Side-chain changes in a minibinder against a bacterial DNA methyltransferase

The starting design was a 79-residue minibinder that laid two helices against a bacterial DNA methyltransferase, or possibly one domain of that enzyme. All structures and binding outcomes described here were computed, not measured.

Target sequence: MSGLMRGRARSMRHEPTEAEQRLWSLLRSRRFSGFKFRRQFPIGNYIADFICLDARLIIEADGGQHAESPHDLTRDTYLRAQNFHLLRLWNNDILARPDDVSETIWATLHEKPQ

Starting design: MSEAERAVLESLRRRFERVLRVRGGRLDREDAEFLQEMLRARVERLVREYKEAGELDEEDVEELRRRLEEILREVERYQ

Predicted structure:
Amino acid sequence: MSGLMRGRARSMRHEPTEAEQRLWSLLRSRRFSGFKFRRQFPIGNYIADFICLDARLIIEADGGQHAESPHDLTRDTYLRAQNFHLLRLWNNDILARPDDVSETIWATLHEKPQ
Amino acid sequence: MSEAERAVLESLRRRFERVLRVRGGRLDREDAEFLQEMLRARVERLVREYKEAGELDEEDVEELRRRLEEILREVERYQ
């Protein structure tokens, strides 16, 4: 039995991390009620952690592991080509500094894209 | 006032000004409530961090909380 098959199964689906649960709680708060966020949203051949279609914003929690993966670069290129802004937030920031995280999300949603 | 207290208040003012700038100087109810909630959370976090570092005493914290309430009331004036 190869570990490759076990690794594939894990990468296809995972349980939400603590940071992902915290981020979802922030995004569901009444403060963002004008923006509809969805979790684990299929788009192309990828899955977005959190997405607001109307604002064209994808938000993802980032543990910092393997941040330079070529798969991530290919995915990000595809998503940006679909006119999405990608916002990655460090797990530690989500857990330890939710005020900073909330301000960043708010500013991203309300600042005009250039 | 202590250096830590000044730093906290400056941080609050910068965030308030940023939100106002993004919204053109006027806040609807949702924005004002967001700003107030965010400023409260920021004070709670910074007070905890500075107290753990030994840079704020209880008198400083009480003054910061009074100053925070003044800022929160100021937010309402932009609605």

On the binder's first helix, Arg15 and Arg18 formed salt bridges with target Glu103, and Arg18 also reached Glu111. Further along, Val19, Val22 and Arg23 gathered around target Trp106, which Asp31 and Phe34 met from the second helix. The rest of that helix lay over charged ground: Glu37 paired with target Arg31, Met38 rested on target Asp99 and Glu103, and Arg42 and Arg45 both bridged to target Asp99 and Asp100.

Round 1 tried Arg45→Tyr. Besides pairing with the two aspartates, this arginine lay against target Arg97, close to a like charge. The calculation disfavored the change. The variant had no reliable placement on the target, which suggested that the salt bridges were worth more than any relief from repulsion.

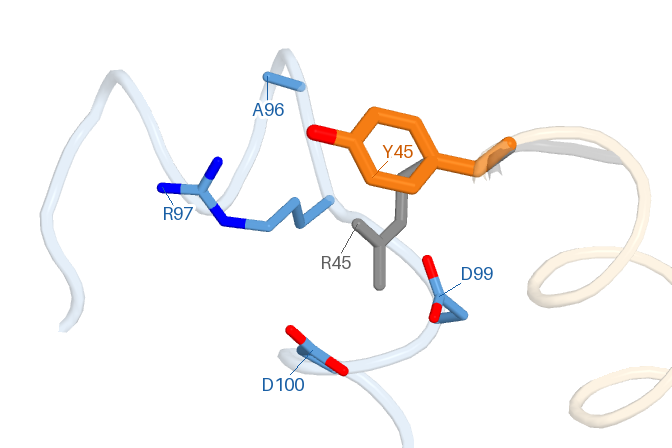
Arg45→Tyr overlaid on the earlier pose, with the old side chain gray, the new one orange, and target Arg97, Asp99 and Asp100 blue. Dashes in these pictures mark polar contacts in a single prediction; the discussion ignores those that don't recur across predictions.

In round 2, Val22→Thr put a hydroxyl on a side chain that touched target Trp106, His110 and Glu111. The calculation was essentially indifferent, and valine stayed. Threonine kept only the Trp106 contact, so its similar branched shape may have been enough.

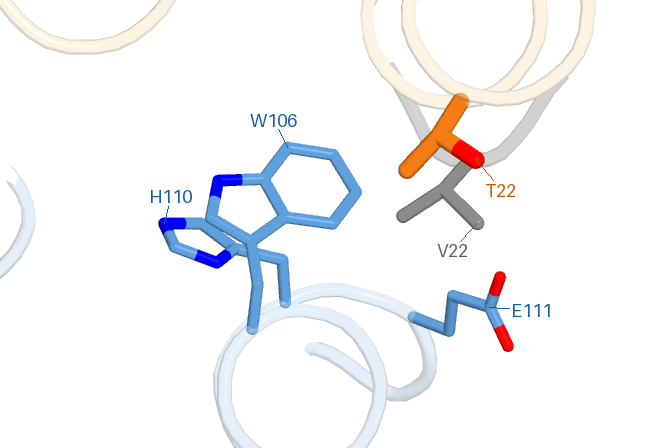
Val22→Thr beside target Trp106, His110 and Glu111.

Round 3 made Phe34→Ala, removing a ring that leaned on target Arg31, Ser102 and Trp106. This was disfavored, and the binder's position became uncertain. A methyl group probably could not cover the surface that the ring had buried.

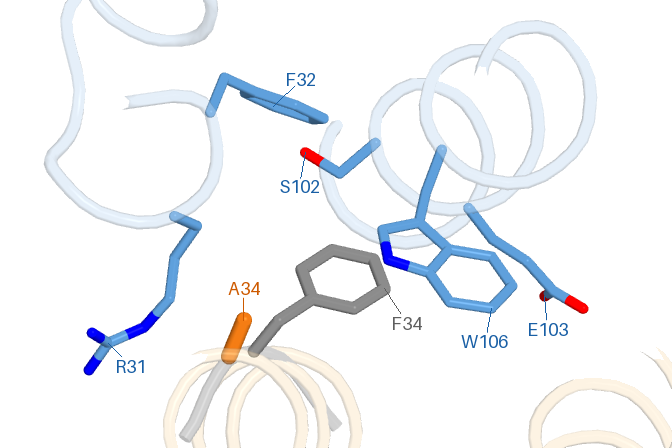
Phe34→Ala overlaid on the earlier pose, near target Arg31, Ser102 and Trp106.

Round 4 brought Arg45→Ile, at the position that bridged to target Asp99 and Asp100. The calculation disfavored it and found no dependable binding arrangement. A branched hydrocarbon presumably left the carboxylates short of a partner.

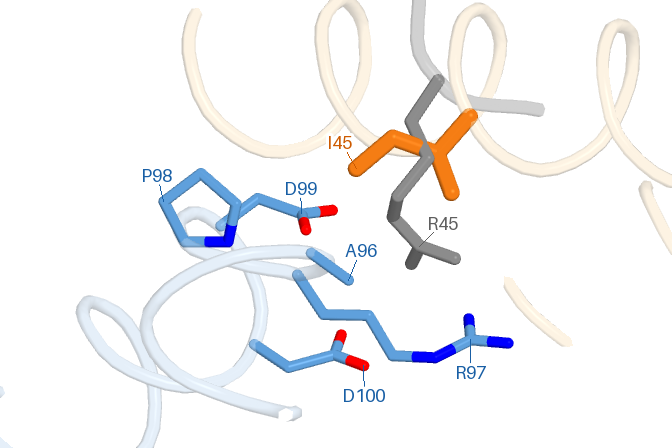
Arg45→Ile with target Arg97, Asp99 and Asp100.

Round 5 combined Val19→Arg, Val22→Arg and Arg23→Ser. All three original residues touched target Trp106, and the latter two also touched His110. The set was disfavored, with no clear pose. Long, charged side chains may have suited the tryptophan's surroundings less well than compact valines, but no single change could be blamed.

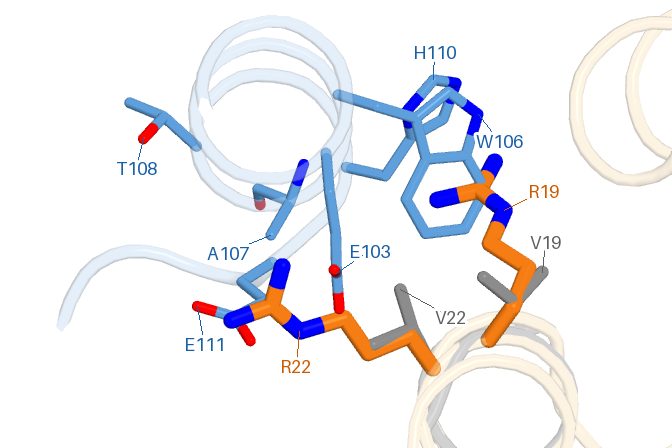
Val19→Arg and Val22→Arg overlaid on the earlier pose, near target Trp106, His110 and Glu111.

In round 6, Arg45→Gln replaced the charge facing target Asp99 and Asp100 with a neutral amide. The variant was disfavored by the calculation and could not be placed with confidence. Glutamine can donate hydrogen bonds, so polarity alone seemed a poor substitute for arginine's charge and reach.

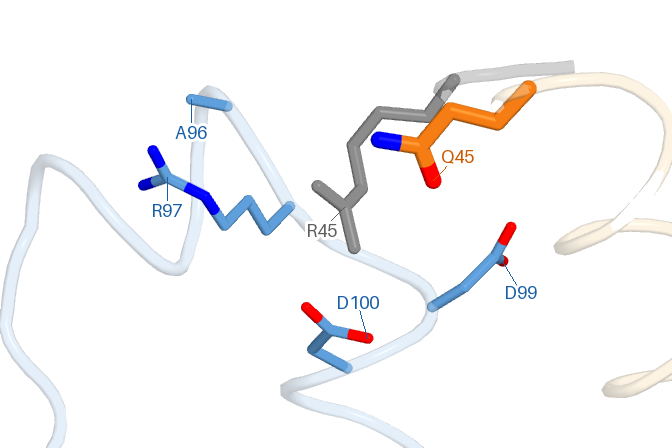
Arg45→Gln beside target Arg97, Asp99 and Asp100.

Round 7 introduced Glu30→Tyr, Glu33→Trp and Arg45→Tyr. Binder Glu30 only grazed target Arg30 and Ser33, Glu33 had no lasting contact, and Arg45 held the target's aspartate pair. The calculation disfavored the trio and left its placement unresolved. Tyr45 had already been unfavorable alone, and the other aromatics did not rescue it.

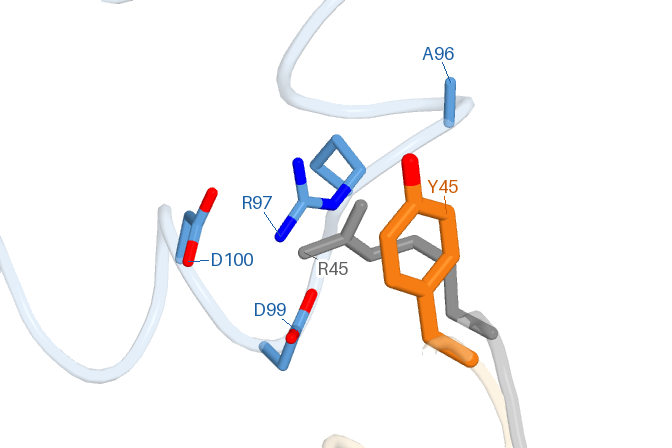
Arg45→Tyr with target Ala96, Arg97, Asp99 and Asp100.

Round 8, still working from the starting design, reversed a charge with Glu33→Arg, where the binder made no consistent contact. The calculation strongly favored it, and it became the best design so far. Arg33 found no steady partner either, but its neighbors shifted. Binder Glu30 settled against target Ser33 and hydrogen-bonded to the Gly34 backbone, binder Asp31 hydrogen-bonded to Ser33, and binder Phe34 and Glu37 let go of target Arg31. The effect may have been indirect, and the contacts did not explain its size.

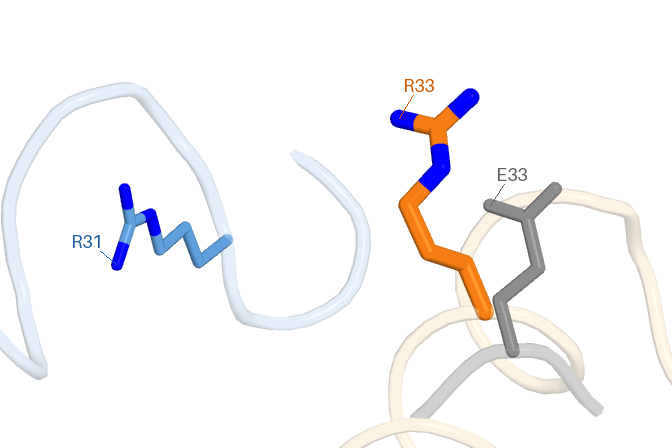
Glu33→Arg shown with target Arg31.

Round 9 added Arg18→Ile, Glu30→Ile and Arg42→Asn to that design. Arg18 had paired with target Glu103 and Glu111, Glu30 had held the target loop at Ser33 and Gly34, and Arg42 had bridged to target Asp99 and Asp100. This combination was strongly disfavored and gave no trustworthy pose. Removing polar partners from both helices at once was the likely cost.

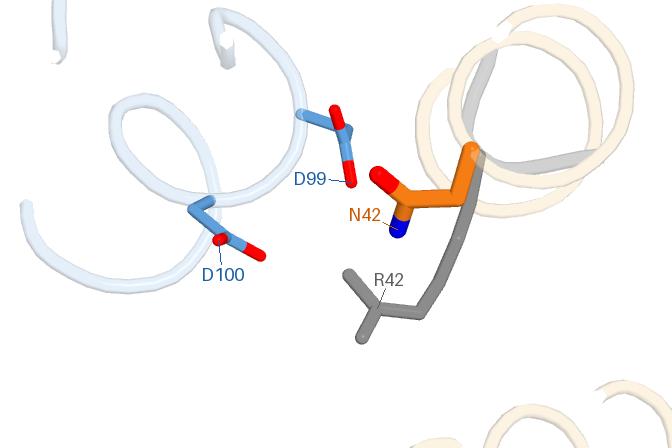
Arg42→Asn overlaid on the earlier pose, beside target Asp99 and Asp100.

Round 10 tried Asp31→Glu, Phe34→Leu and Arg42→His. Asp31 had hydrogen-bonded to target Ser33 and Trp106, Phe34 had lain against target Phe32, Ser102 and Trp106, and Arg42 had engaged the aspartate pair. The calculation strongly disfavored the set and could not position it reliably. Altered hydrogen-bond geometry, the missing ring and histidine's mostly neutral state could each have contributed.

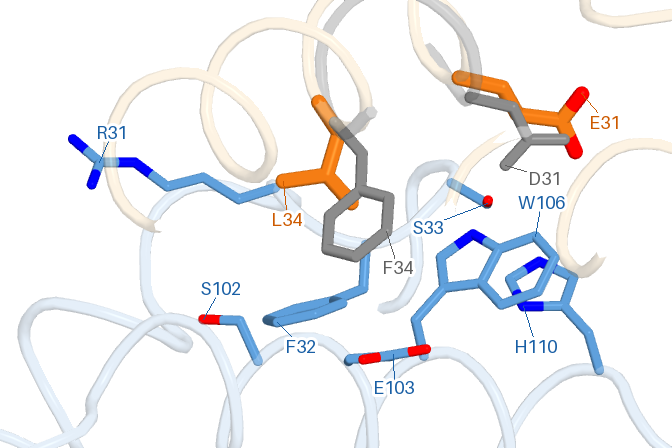
Phe34→Leu and Asp31→Glu overlaid on the earlier pose, near target Phe32, Ser33, Ser102 and Trp106.

In round 11, Met38→His replaced a flexible, nonpolar side chain resting on target Asp99. It was strongly disfavored. Histidine kept that contact and even added a hydrogen bond to the Asp99 backbone, while binder Asp31 lost its packing against target Trp106. Perhaps the new bond could not repay the cost of fitting a rigid, polar ring into the interface.

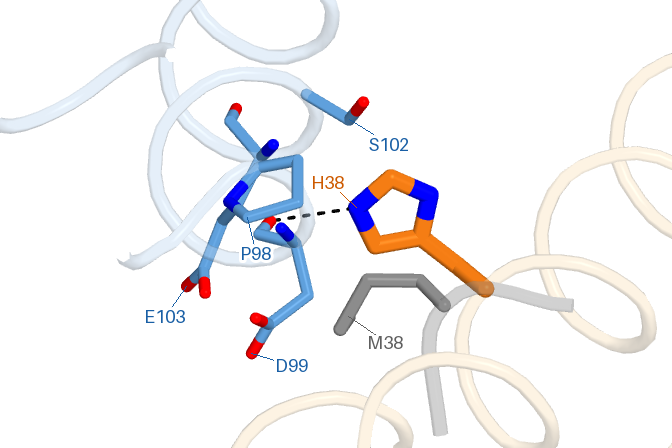
Met38→His among target Asp99, Ser102 and Glu103.

Round 12 made Arg45→Asp, where arginine still touched target Arg97 and paired with Asp99 and Asp100. The calculation disfavored this by a wide margin, and no convincing complex emerged. A carboxylate would be expected to repel both aspartates, consistent with the other substitutions here in pointing to a need for positive charge.

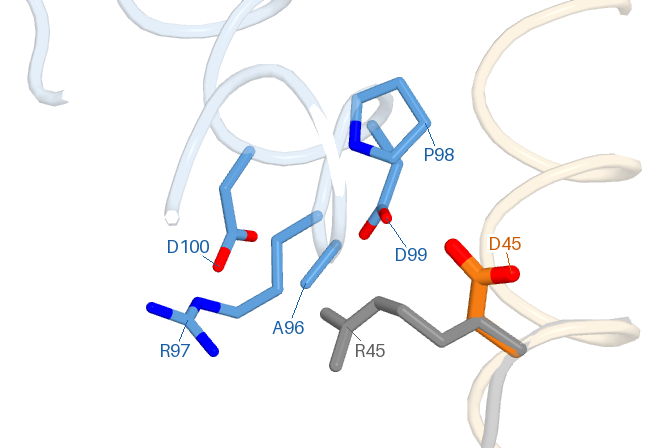
Arg45→Asp overlaid on the earlier pose, near target Arg97, Asp99 and Asp100.

Round 13 tried Arg15→Met, at a residue that lay along target Glu103 and formed a salt bridge with it. The change was favored and carried forward. Methionine only brushed Glu103, but binder Glu37 regained its bridge to target Arg31 and Met38 reached target Ser102, while Asp31 loosened from target Trp106. The old salt bridge may have been dispensable with Arg18 nearby, and the gain may have come from a small resettling of the binder.

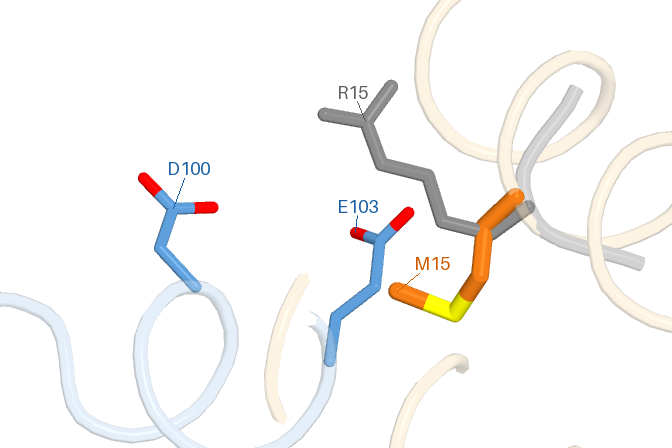
Arg15→Met beside target Asp100 and Glu103.

Round 14 combined Val19→Ile, Asp31→Ser and Arg33→Glu. Val19 sat against target Trp106, Asp31 by now scarcely reached that ring, and Arg33 lay near the like charge of target Arg30. The calculation favored the set, making it the best design so far. Ile19 and Ser31 both packed against Trp106, and Glu33 had no regular partner. Binder Val22 gained target Ala107, while Met38 lost target Ser102. A closer fit around the tryptophan was a plausible reason, though no change was isolated. Position 33 was back to glutamate, so the arginine from round 8 was evidently not essential in this setting.

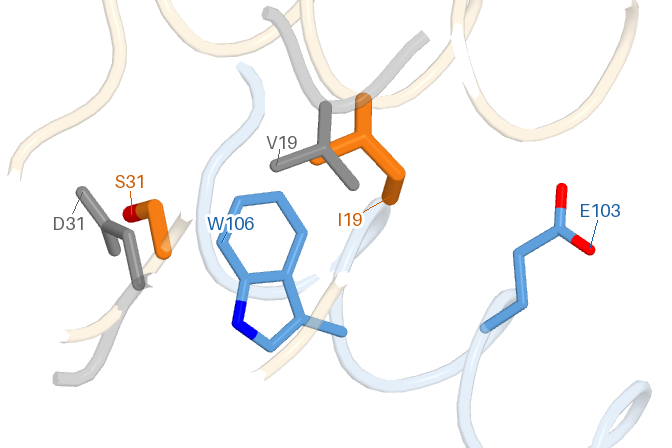
Val19→Ile and Asp31→Ser with target Glu103 and Trp106.

Round 15 brought Met15→Phe, Glu33→Met and Glu37→Lys. Met15 now rested on target Glu103, Glu33 remained free of steady contacts, and Glu37 paired with target Arg31. The result was strongly disfavored, with no well-defined pose. Lysine would have turned an attraction to Arg31 into a repulsion, and phenylalanine may have fitted poorly, but their effects could not be separated.

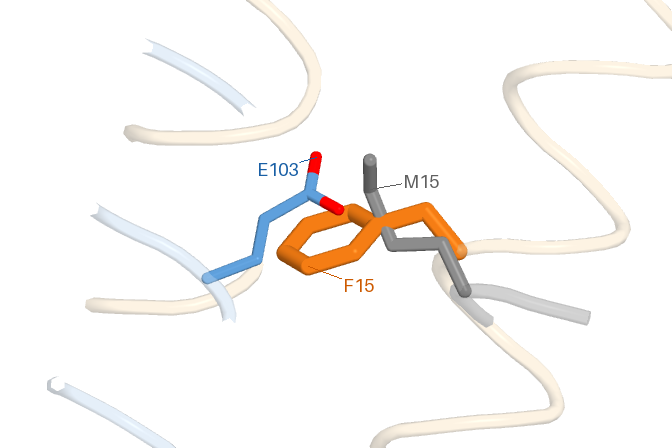
Met15→Phe beside target Glu103.

In round 16 the changes were Ile19→Leu, Arg42→His and Arg45→Leu. Ile19 touched target Trp106, both arginines bridged to target Asp99 and Asp100, and Arg42 also reached target Glu103. The calculation strongly disfavored the variant and left its binding mode uncertain. Losing both positive charges over the acidic patch seemed the likeliest cause.

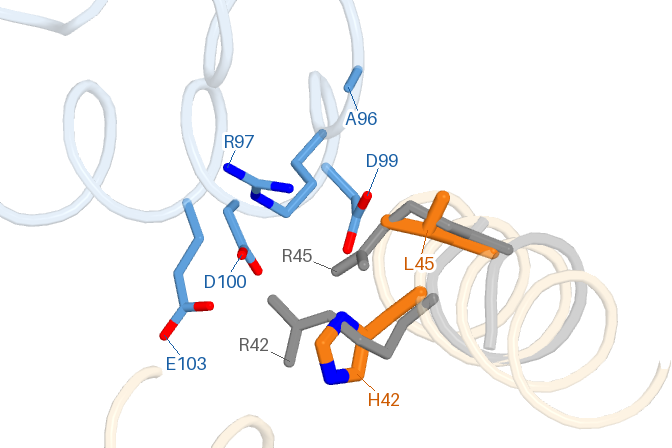
Arg45→Leu and Arg42→His overlaid on the earlier pose, near target Asp99, Asp100 and Glu103.

Round 17 combined Arg23→Glu, Met38→Leu and Arg42→Lys. Arg23 had lain against target Trp106 and His110, Met38 had made only glancing contact with target Arg31, Asp99 and Ser102, and Arg42 had bridged to target Asp99, Asp100 and Glu103. The set was favored by the calculation and kept. Glu23 hydrogen-bonded to target Ser33, Trp106 and His110, Leu38 fitted against target Ser102 and Trp106, and Lys42 preserved the bridges to both aspartates. Elsewhere, binder Arg21 paired with target Glu111, the Val22 backbone hydrogen-bonded to target His110, and Phe34 touched target Phe32. The changes probably worked together, adding hydrogen-bond acceptors and nonpolar packing while conserving the charge at position 42.

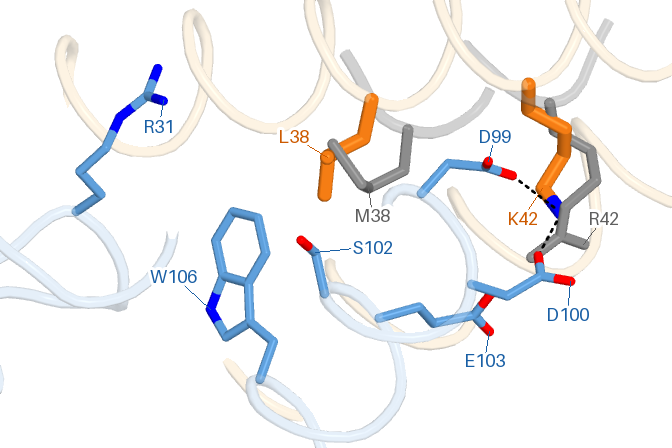
Arg42→Lys and Met38→Leu among target Asp99, Asp100, Ser102 and Trp106.

That design was the best overall, and the calculation strongly favored it over the start. It carried Arg15→Met, Val19→Ile, Arg23→Glu, Asp31→Ser, Met38→Leu and Arg42→Lys, and its interface was predicted with confidence.

Final design: MSEAERAVLESLRRMFERILRVEGGRLDRESAEFLQELLRAKVERLVREYKEAGELDEEDVEELRRRLEEILREVERYQ

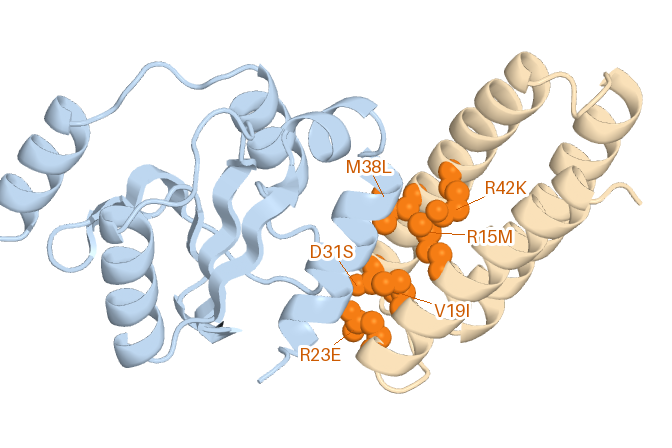
The final complex, with the target pale blue, the binder pale orange and the side chains that differ from the start as orange spheres.

For this target, the predictions favored a binder that enclosed Trp106 and matched the charge of Asp99 and Asp100. Binder Ile19, Phe34, Leu35 and Leu38 gave the tryptophan a nonpolar surround, with a small Ser31 alongside and Glu23 hydrogen-bonding to it and to target Ser33 and His110. Over the aspartates, the predictions favored long, positive side chains: arginine at binder position 45, and lysine or arginine at 42. Around these centers, binder Arg18, Arg21 and Glu37 met opposite charges on target Glu103, Glu111 and Arg31, respectively. Methionine was preferred to arginine at position 15, and valine or threonine served at 22.

The clearest things to avoid, according to the single changes, were a neutral or acidic residue at binder position 45, alanine in place of the ring at 34, and histidine at 38. Arginines at 19 and 22, lysine at 37, and asparagine or histidine at 42 were disfavored only in combinations, so the predictions against them were less certain.